# Minibinder mutations against Caffeine-induced death protein 2

The target is Caffeine-induced death protein 2 from Agaricomycetes.

Target sequence: MPPKSPVLGSLAVQAPSLTPQIVHVSPSTCHNLSLFKELMKEYRRLDDTITMRLNRTNAQFRDRDRLGTGGKGSVQDQTCMYIWKELVENWKRRTDVIEYCVGVVDQSMEQKRQALGEKVGDPVEQRKIQGDLFADEVKRNQVHNELSVEKIVRQRSLDAFSSRCRYFEPPLTDAEARKWWDEAHSRS

Starting binder: NSSSKKKLVITITLRTPEYLKELLKNKIPGISEEDIEEIAEILSGDGEEDYTIDSKFEEEEEEE

The predicted pose of the binder on its target:
Amino acid sequence: MPPKSPVLGSLAVQAPSLTPQIVHVSPSTCHNLSLFKELMKEYRRLDDTITMRLNRTNAQFRDRDRLGTGGKGSVQDQTCMYIWKELVENWKRRTDVIEYCVGVVDQSMEQKRQALGEKVGDPVEQRKIQGDLFADEVKRNQVHNELSVEKIVRQRSLDAFSSRCRYFEPPLTDAEARKWWDEAHSRS
Amino acid sequence: NSSSKKKLVITITLRTPEYLKELLKNKIPGISEEDIEEIAEILSGDGEEDYTIDSKFEEEEEEE
């Protein structure tokens, strides 16, 4: 687990142009579908960055073997373990964002359903609320569909990871990591 | 329990070489200092930005 942030933030502030960026995901963010999808796109790029570091890692291992340092299999295993944990954390956090926003839209829809029941005698207002509710249903489906996109992204990320860390498997004692491993290997 | 409105706060932090060593120490049980130094050198790469992302829920402020 990363440390609670302030230590790194202090080091970043001491270095020029190194400031933590804070992104707020609020109910208004969730209702802005294009902003939400852009956030997910930026997050998903991190998987690509991690797998590109694996390419550098393999080259570094070959360079160290050529220099005669030899016998560094445990370093490769530890590097693969670190990168795996980083991938799982990214997957968890992206899932958290999606599930939060599904909950936000669900709450908005419930509020509109209640308002619809209160306006029984006002056909114009009822049609307006029904239209707003339909728009929320479309939005909810689009946000929820990002979980299906996540499955595809995780499968591709795992394939890239496994091609570089061919003998790696999560420890059997780490149930959470094993769950993500098993889900990413499953079809569809 | 604290059931007030919540927002999800995402903090994106540059992973300096020193922070990377701390992450390695925390994530890999029993890793030696020699291995930490070696892995951090290997992972530092050719200048591509390296970030840690944390998320937590915070109390939502009233809009007024």

All structures and effects on binding described here are computed predictions rather than measurements.

## Leucine in place of Glu38

This mutation in the binder's second helix is predicted to leave binding about the same. Glu38 packs against the target's Arg64 and Val75 and forms a salt bridge with the arginine. Leucine keeps the packing without the charge pair, which suggests that the bridge contributes little. The starting design stays.

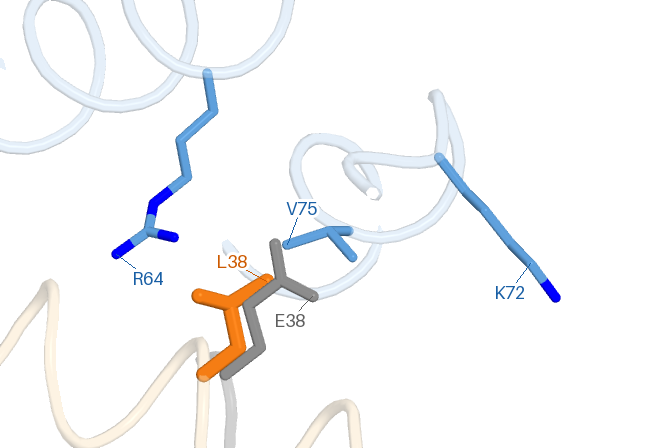
Leucine in place of Glu38 near Arg64 and Val75, with the old side chain gray, the new one orange and target residues blue. Here and below, any dashes link polar atoms that lie close in one sampled model; the text counts only contacts that most of the models share.

## Asparagine in place of Ile42

With asparagine at this second-helix position, the binder is predicted to bind more weakly. Ile42 rests against the target's Thr57, Gln60, Phe61 and Arg64, where a polar amide is probably a poor substitute for hydrocarbon. The mutant cannot be placed reliably, so its contacts are unknown, and it is dropped.

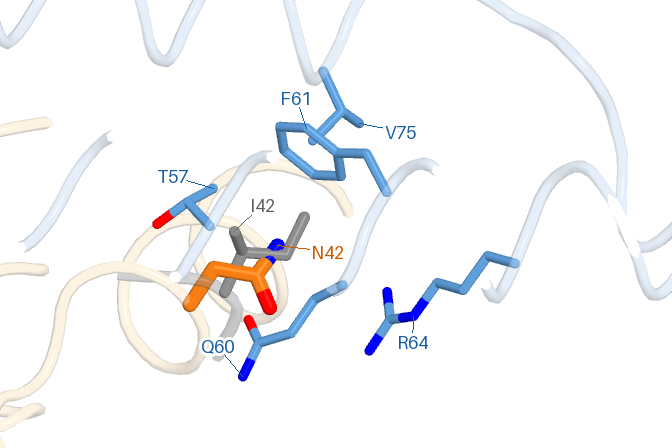
Asparagine in place of Ile42, with the target's Thr57, Gln60, Phe61 and Arg64.

## Tyrosine in place of Ile10, isoleucine in place of Thr11, lysine in place of Thr13

These three mutations in the binder's first strand are expected to make little difference together. Tyr10 keeps the backbone hydrogen bond to the target's Val23 and the packing against Val23, Val25 and Leu39, and also reaches Tyr43 and Val97. Ile11, like the threonine, only grazes the target, while Lys13 settles against its Pro20. The site seems to have room for a ring, but added contact brings no net gain, and the starting design remains.

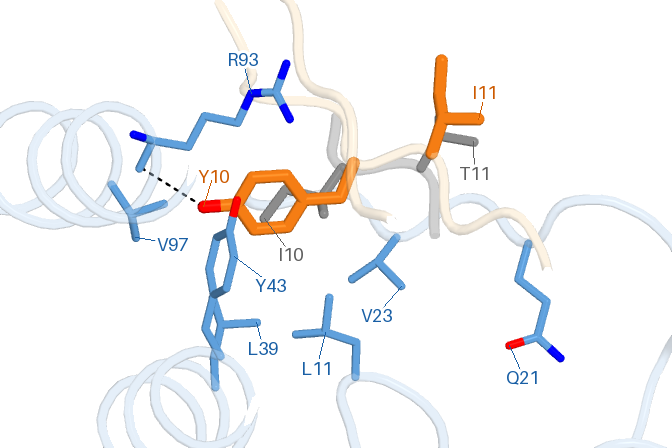
Tyrosine in place of Ile10 and isoleucine in place of Thr11, near the target's Gln21, Val23, Leu39, Tyr43 and Val97.

## Isoleucine in place of Leu8

This first-strand mutation is expected to help, and gives the best design so far. Both residues pair through the backbone with the target's Val25 and pack against its Val97 and Tyr100, so the contacts do not explain the gain. Isoleucine branches at its beta carbon and favors an extended backbone, which may steady the strand.

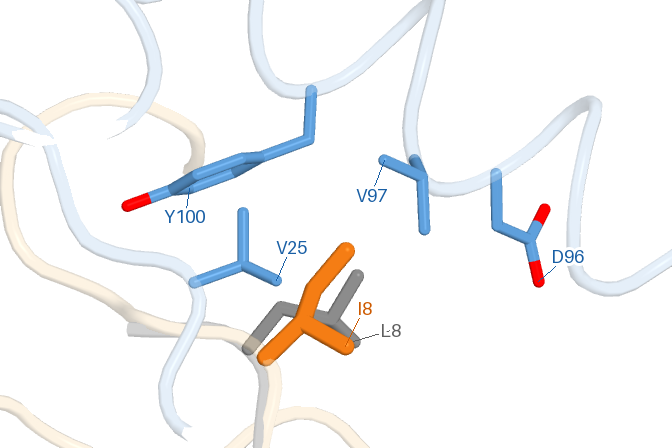
Isoleucine in place of Leu8, beside the target's Val25, Val97 and Tyr100.

## Isoleucine in place of Leu43, arginine in place of Glu48, valine in place of Asp50

By the score, this mutant is far inferior to the best design so far and is discarded. Leu43, in the binder's second helix, packs against the target's Thr79, Tyr82 and Ile83. In the following loop, Glu48 and Asp50 form salt bridges with the target's Arg56 and Arg53. Removing both acids and adding a positive charge plausibly suits these arginines poorly, but the mutant has no dependable pose and no single mutation can be blamed.

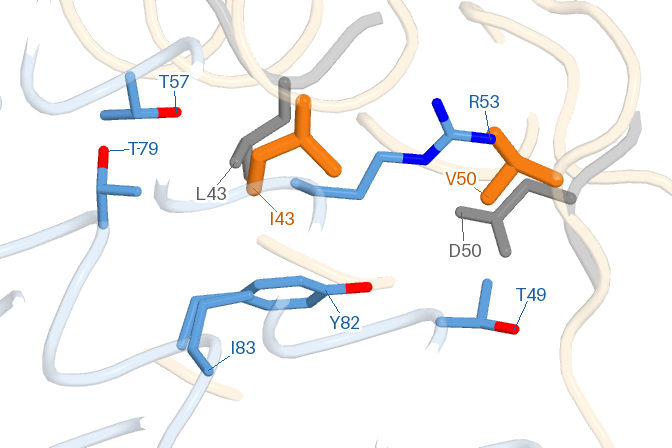
Isoleucine in place of Leu43 and valine in place of Asp50, with the target's Arg53, Thr79, Tyr82 and Ile83.

## Phenylalanine in place of Ser3, phenylalanine in place of Ile39, asparagine in place of Asp50

Together these mutations are expected to hurt badly, and none is kept. The binder's Ser3 only skims the target, whereas Ile39, in the second helix, fits against the target's Val75, Gln78 and Thr79. A ring might crowd that spot, and Asn50 lacks the charge to pair with the target's Arg53. Both explanations are tentative, since the mutant's placement is uncertain.

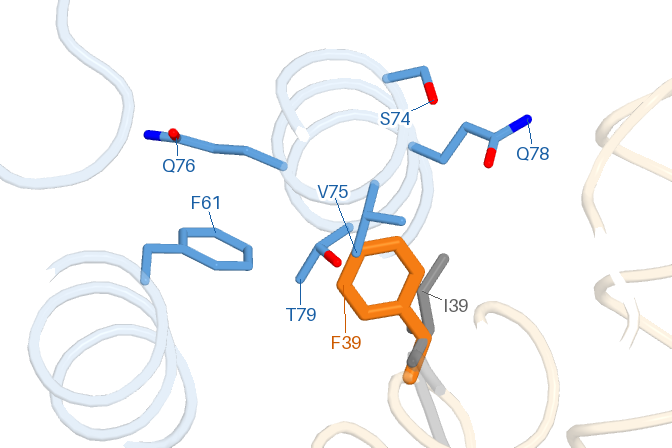
Phenylalanine in place of Ile39, laid onto the earlier design's pose near the target's Val75, Gln78 and Thr79.

## Serine in place of Ile10

Weaker binding is predicted for this first-strand mutant, so Ile10 stays. Serine keeps the backbone pairing with the target's Val23 and forms a hydrogen bond to its Tyr43, but gives up the packing against Val23, Val25, Leu39 and Tyr43. Farther away, the binder's Lys27 and Asp54 also lose contacts. A small hydroxyl apparently cannot make up for leaving a hydrophobic site unfilled.

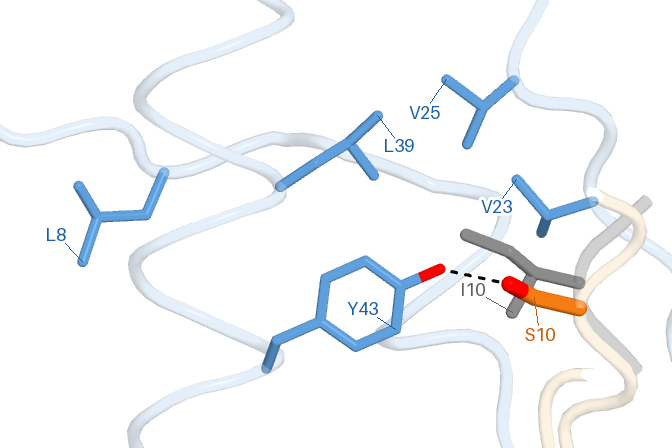
Serine in place of Ile10, among the target's Val23, Val25, Leu39 and Tyr43.

## Valine in place of Leu14

This mutation at the end of the binder's first strand is expected to hurt and is not kept. Leu14 lies against the target's Pro16, while the shorter valine merely brushes Ser17. Reach seems to matter here, beyond being hydrophobic.

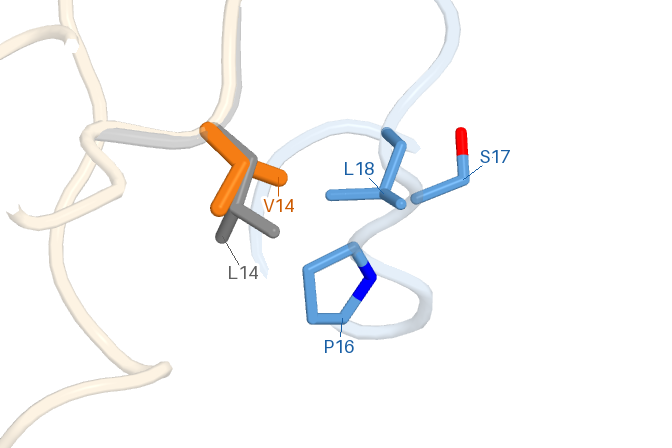
Valine in place of Leu14, near the target's Pro16, Ser17 and Leu18.

## Methionine in place of Asp50

The methionine mutant is inferior by the score, so the binder's loop keeps Asp50. Methionine still packs against the target's Arg53 but cannot form the salt bridge, and a new contact between the binder's Leu14 and the target's Ser17 does not compensate. This single mutation points to the value of the negative charge, whose loss may also have contributed in the earlier valine and asparagine combinations.

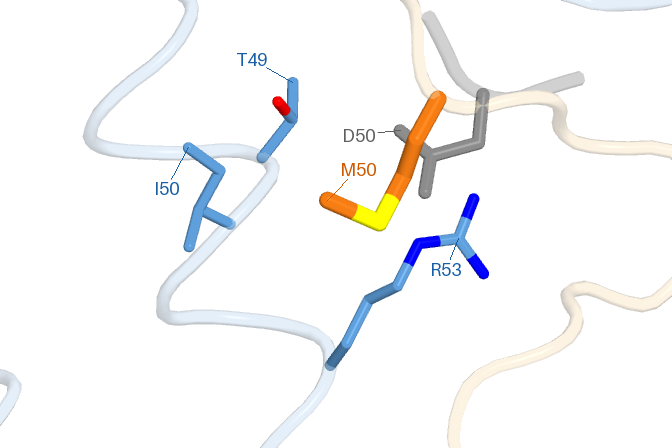
Methionine in place of Asp50, beside the target's Thr49, Ile50 and Arg53.

## Arginine in place of Ile12, arginine in place of Glu38, glutamate in place of Asp50

No clear change in binding is predicted, and the best design so far stands. The binder's Arg12 keeps its strand pairing with the target's Gln21 and adds another hydrogen bond to it. Arg38 still touches the target's Val75 but loses the glutamate's salt bridges with Arg64 and Lys72. Glu50 preserves the bridge to the target's Arg53, consistent with charge mattering more than length there. Other contacts come and go, so gains and losses may be cancelling.

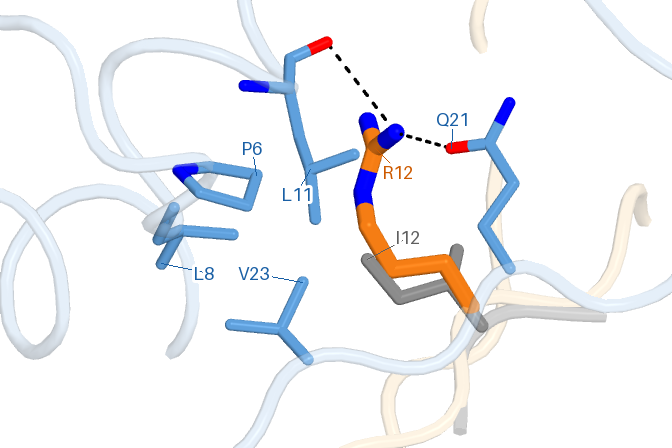
Arginine in place of Ile12, near the target's Leu11, Gln21 and Val23.

## Leucine in place of Ile10

This mutant is predicted to bind more tightly and becomes the best design so far, carrying Ile8 with it. Leucine makes the same backbone bond and packs against the same target residues: Val23, Val25, Leu39 and Tyr43. Elsewhere, the binder's Ile12 gains packing against the target's Gln21, and Ser44 a backbone hydrogen bond to its Arg56. Leucine's shape may simply fit better. The reverse swap was favored at position 8, so strand preference alone cannot account for both.

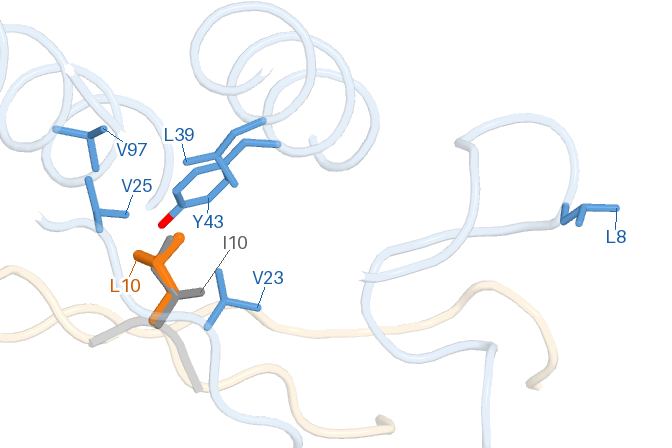
Leucine in place of Ile10, among the target's Val23, Val25, Leu39 and Tyr43.

## Phenylalanine in place of Leu23, aspartate in place of Ile28, leucine in place of Glu48

The combination is expected to hurt and is set aside. In the binder's first helix, Phe23 extends the leucine's contact with the target's Tyr82 to Lys85 and Glu86. In the next loop, Asp28 hydrogen-bonds to Tyr82 but loses the isoleucine's packing against Gln78 and Met81. Neither residue at position 48 holds a steady contact. The binder's Leu20, Ile31 and Ile39 also lose packing, so a disturbed hydrophobic cluster is a plausible cause, though no mutation is isolated.

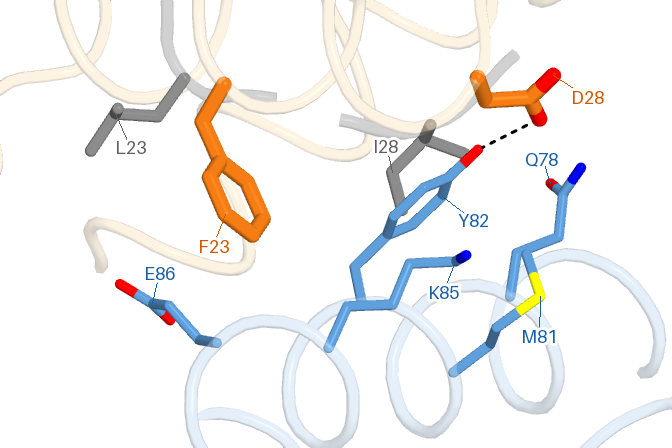
Aspartate in place of Ile28 and phenylalanine in place of Leu23, with the target's Gln78, Met81, Tyr82, Lys85 and Glu86.

## Lysine in place of Leu20, alanine in place of Ile31, glutamate in place of Asp54

Here the binder is predicted to bind much more weakly, and the mutations are dropped. Lys20, in its first helix, loses the leucine's contact with the target's Tyr82, and Ala31, in the following loop, hardly reaches Gln78. In the second strand, Glu54 touches the target's Arg93 without the aspartate's salt bridge. The binder's Lys27 also loses its bonds to the target's Lys85 and Glu89. These losses may add up, but their shares cannot be separated.

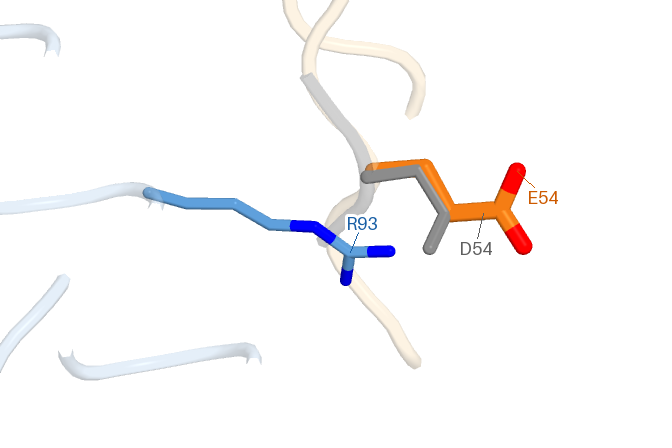
Glutamate in place of Asp54, beside the target's Arg93.

## Glutamate in place of Lys7, leucine in place of Ile12, alanine in place of Ser44

Superior by the score, this mutant becomes the best design so far. In the binder's first strand, Glu7 keeps the lysine's hydrogen bond to the target's His24 and contact with Ser26, and adds packing against His24. Leu12 retains backbone pairing with the target's Gln21 but loses the side-chain contact. Ala44, just past the second helix, keeps the backbone bonds to the target's Arg53 and Arg56, which need no hydroxyl. Nearby, the binder's Ile42 gains a backbone bond to Arg56 and Leu43 packs against Arg53, although some packing elsewhere is lost. The gain belongs to the set as a whole.

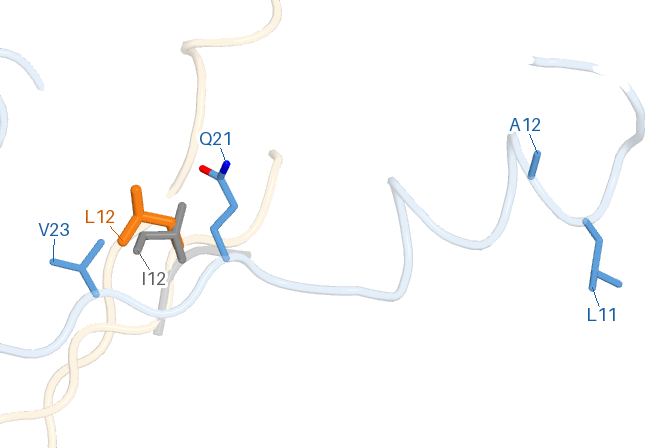
Leucine in place of Ile12, near the target's Leu11, Ala12, Gln21 and Val23.

## Valine in place of Ile28

Shortening this binder loop residue is expected to neither help nor hurt, so Ile28 stays. Valine still packs against the target's Gln78, Met81 and Tyr82, losing only Lys85. That last contact looks dispensable while the hydrophobic packing survives.

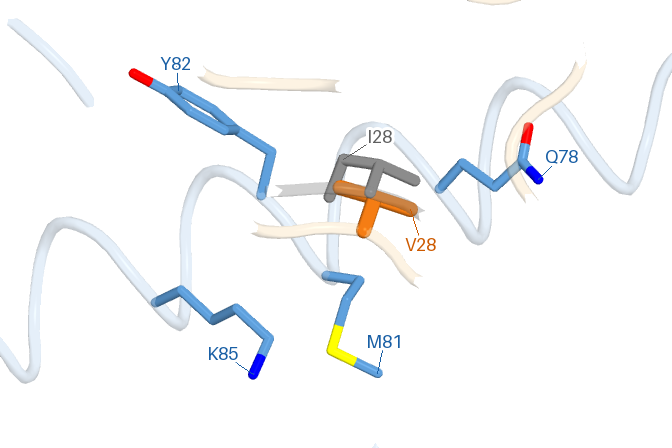
Valine in place of Ile28, with the target's Gln78, Met81, Tyr82 and Lys85.

## What the predictions favor for this target

The best design overall carries Glu7, Ile8, Leu10, Leu12 and Ala44. It is far superior to the start by the score, and its interface is modelled with confidence.

Final binder: NSSSKKEIVLTLTLRTPEYLKELLKNKIPGISEEDIEEIAEILAGDGEEDYTIDSKFEEEEEEE

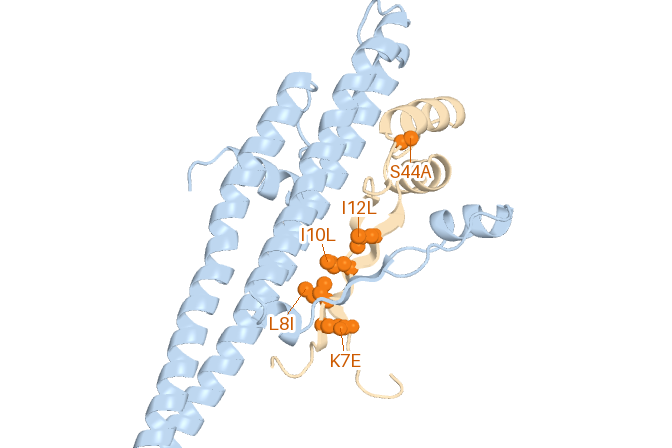
The final complex, with the target pale blue, the binder pale orange and side chains that differ from the start as orange spheres.

The predictions favor a binder strand whose positions 8, 10 and 12 pair through the backbone with the target's Val25, Val23 and Gln21. The preferred side chains are isoleucine at 8, against the target's Val97 and Tyr100, leucine at 10, in the hydrophobic site by Leu39 and Tyr43, and leucine over valine at 14.

Along the target's helix from Val75 to Lys85, especially at Tyr82, the model keeps hydrophobic binder residues at 23, 24, 28, 31, 39 and 43, though most were never changed alone. Position 42 prefers isoleucine to asparagine. The target's Arg53 favors an acid at binder position 50, and the binder's Asp54 pairs with Arg93, a bridge never tested by itself. Charge at 38 seems optional.

The changes to avoid, by these predictions, are small or polar residues at the hydrophobic sites and loss of the acid at 50. A new hydrogen bond does not appear to repay lost packing on this surface.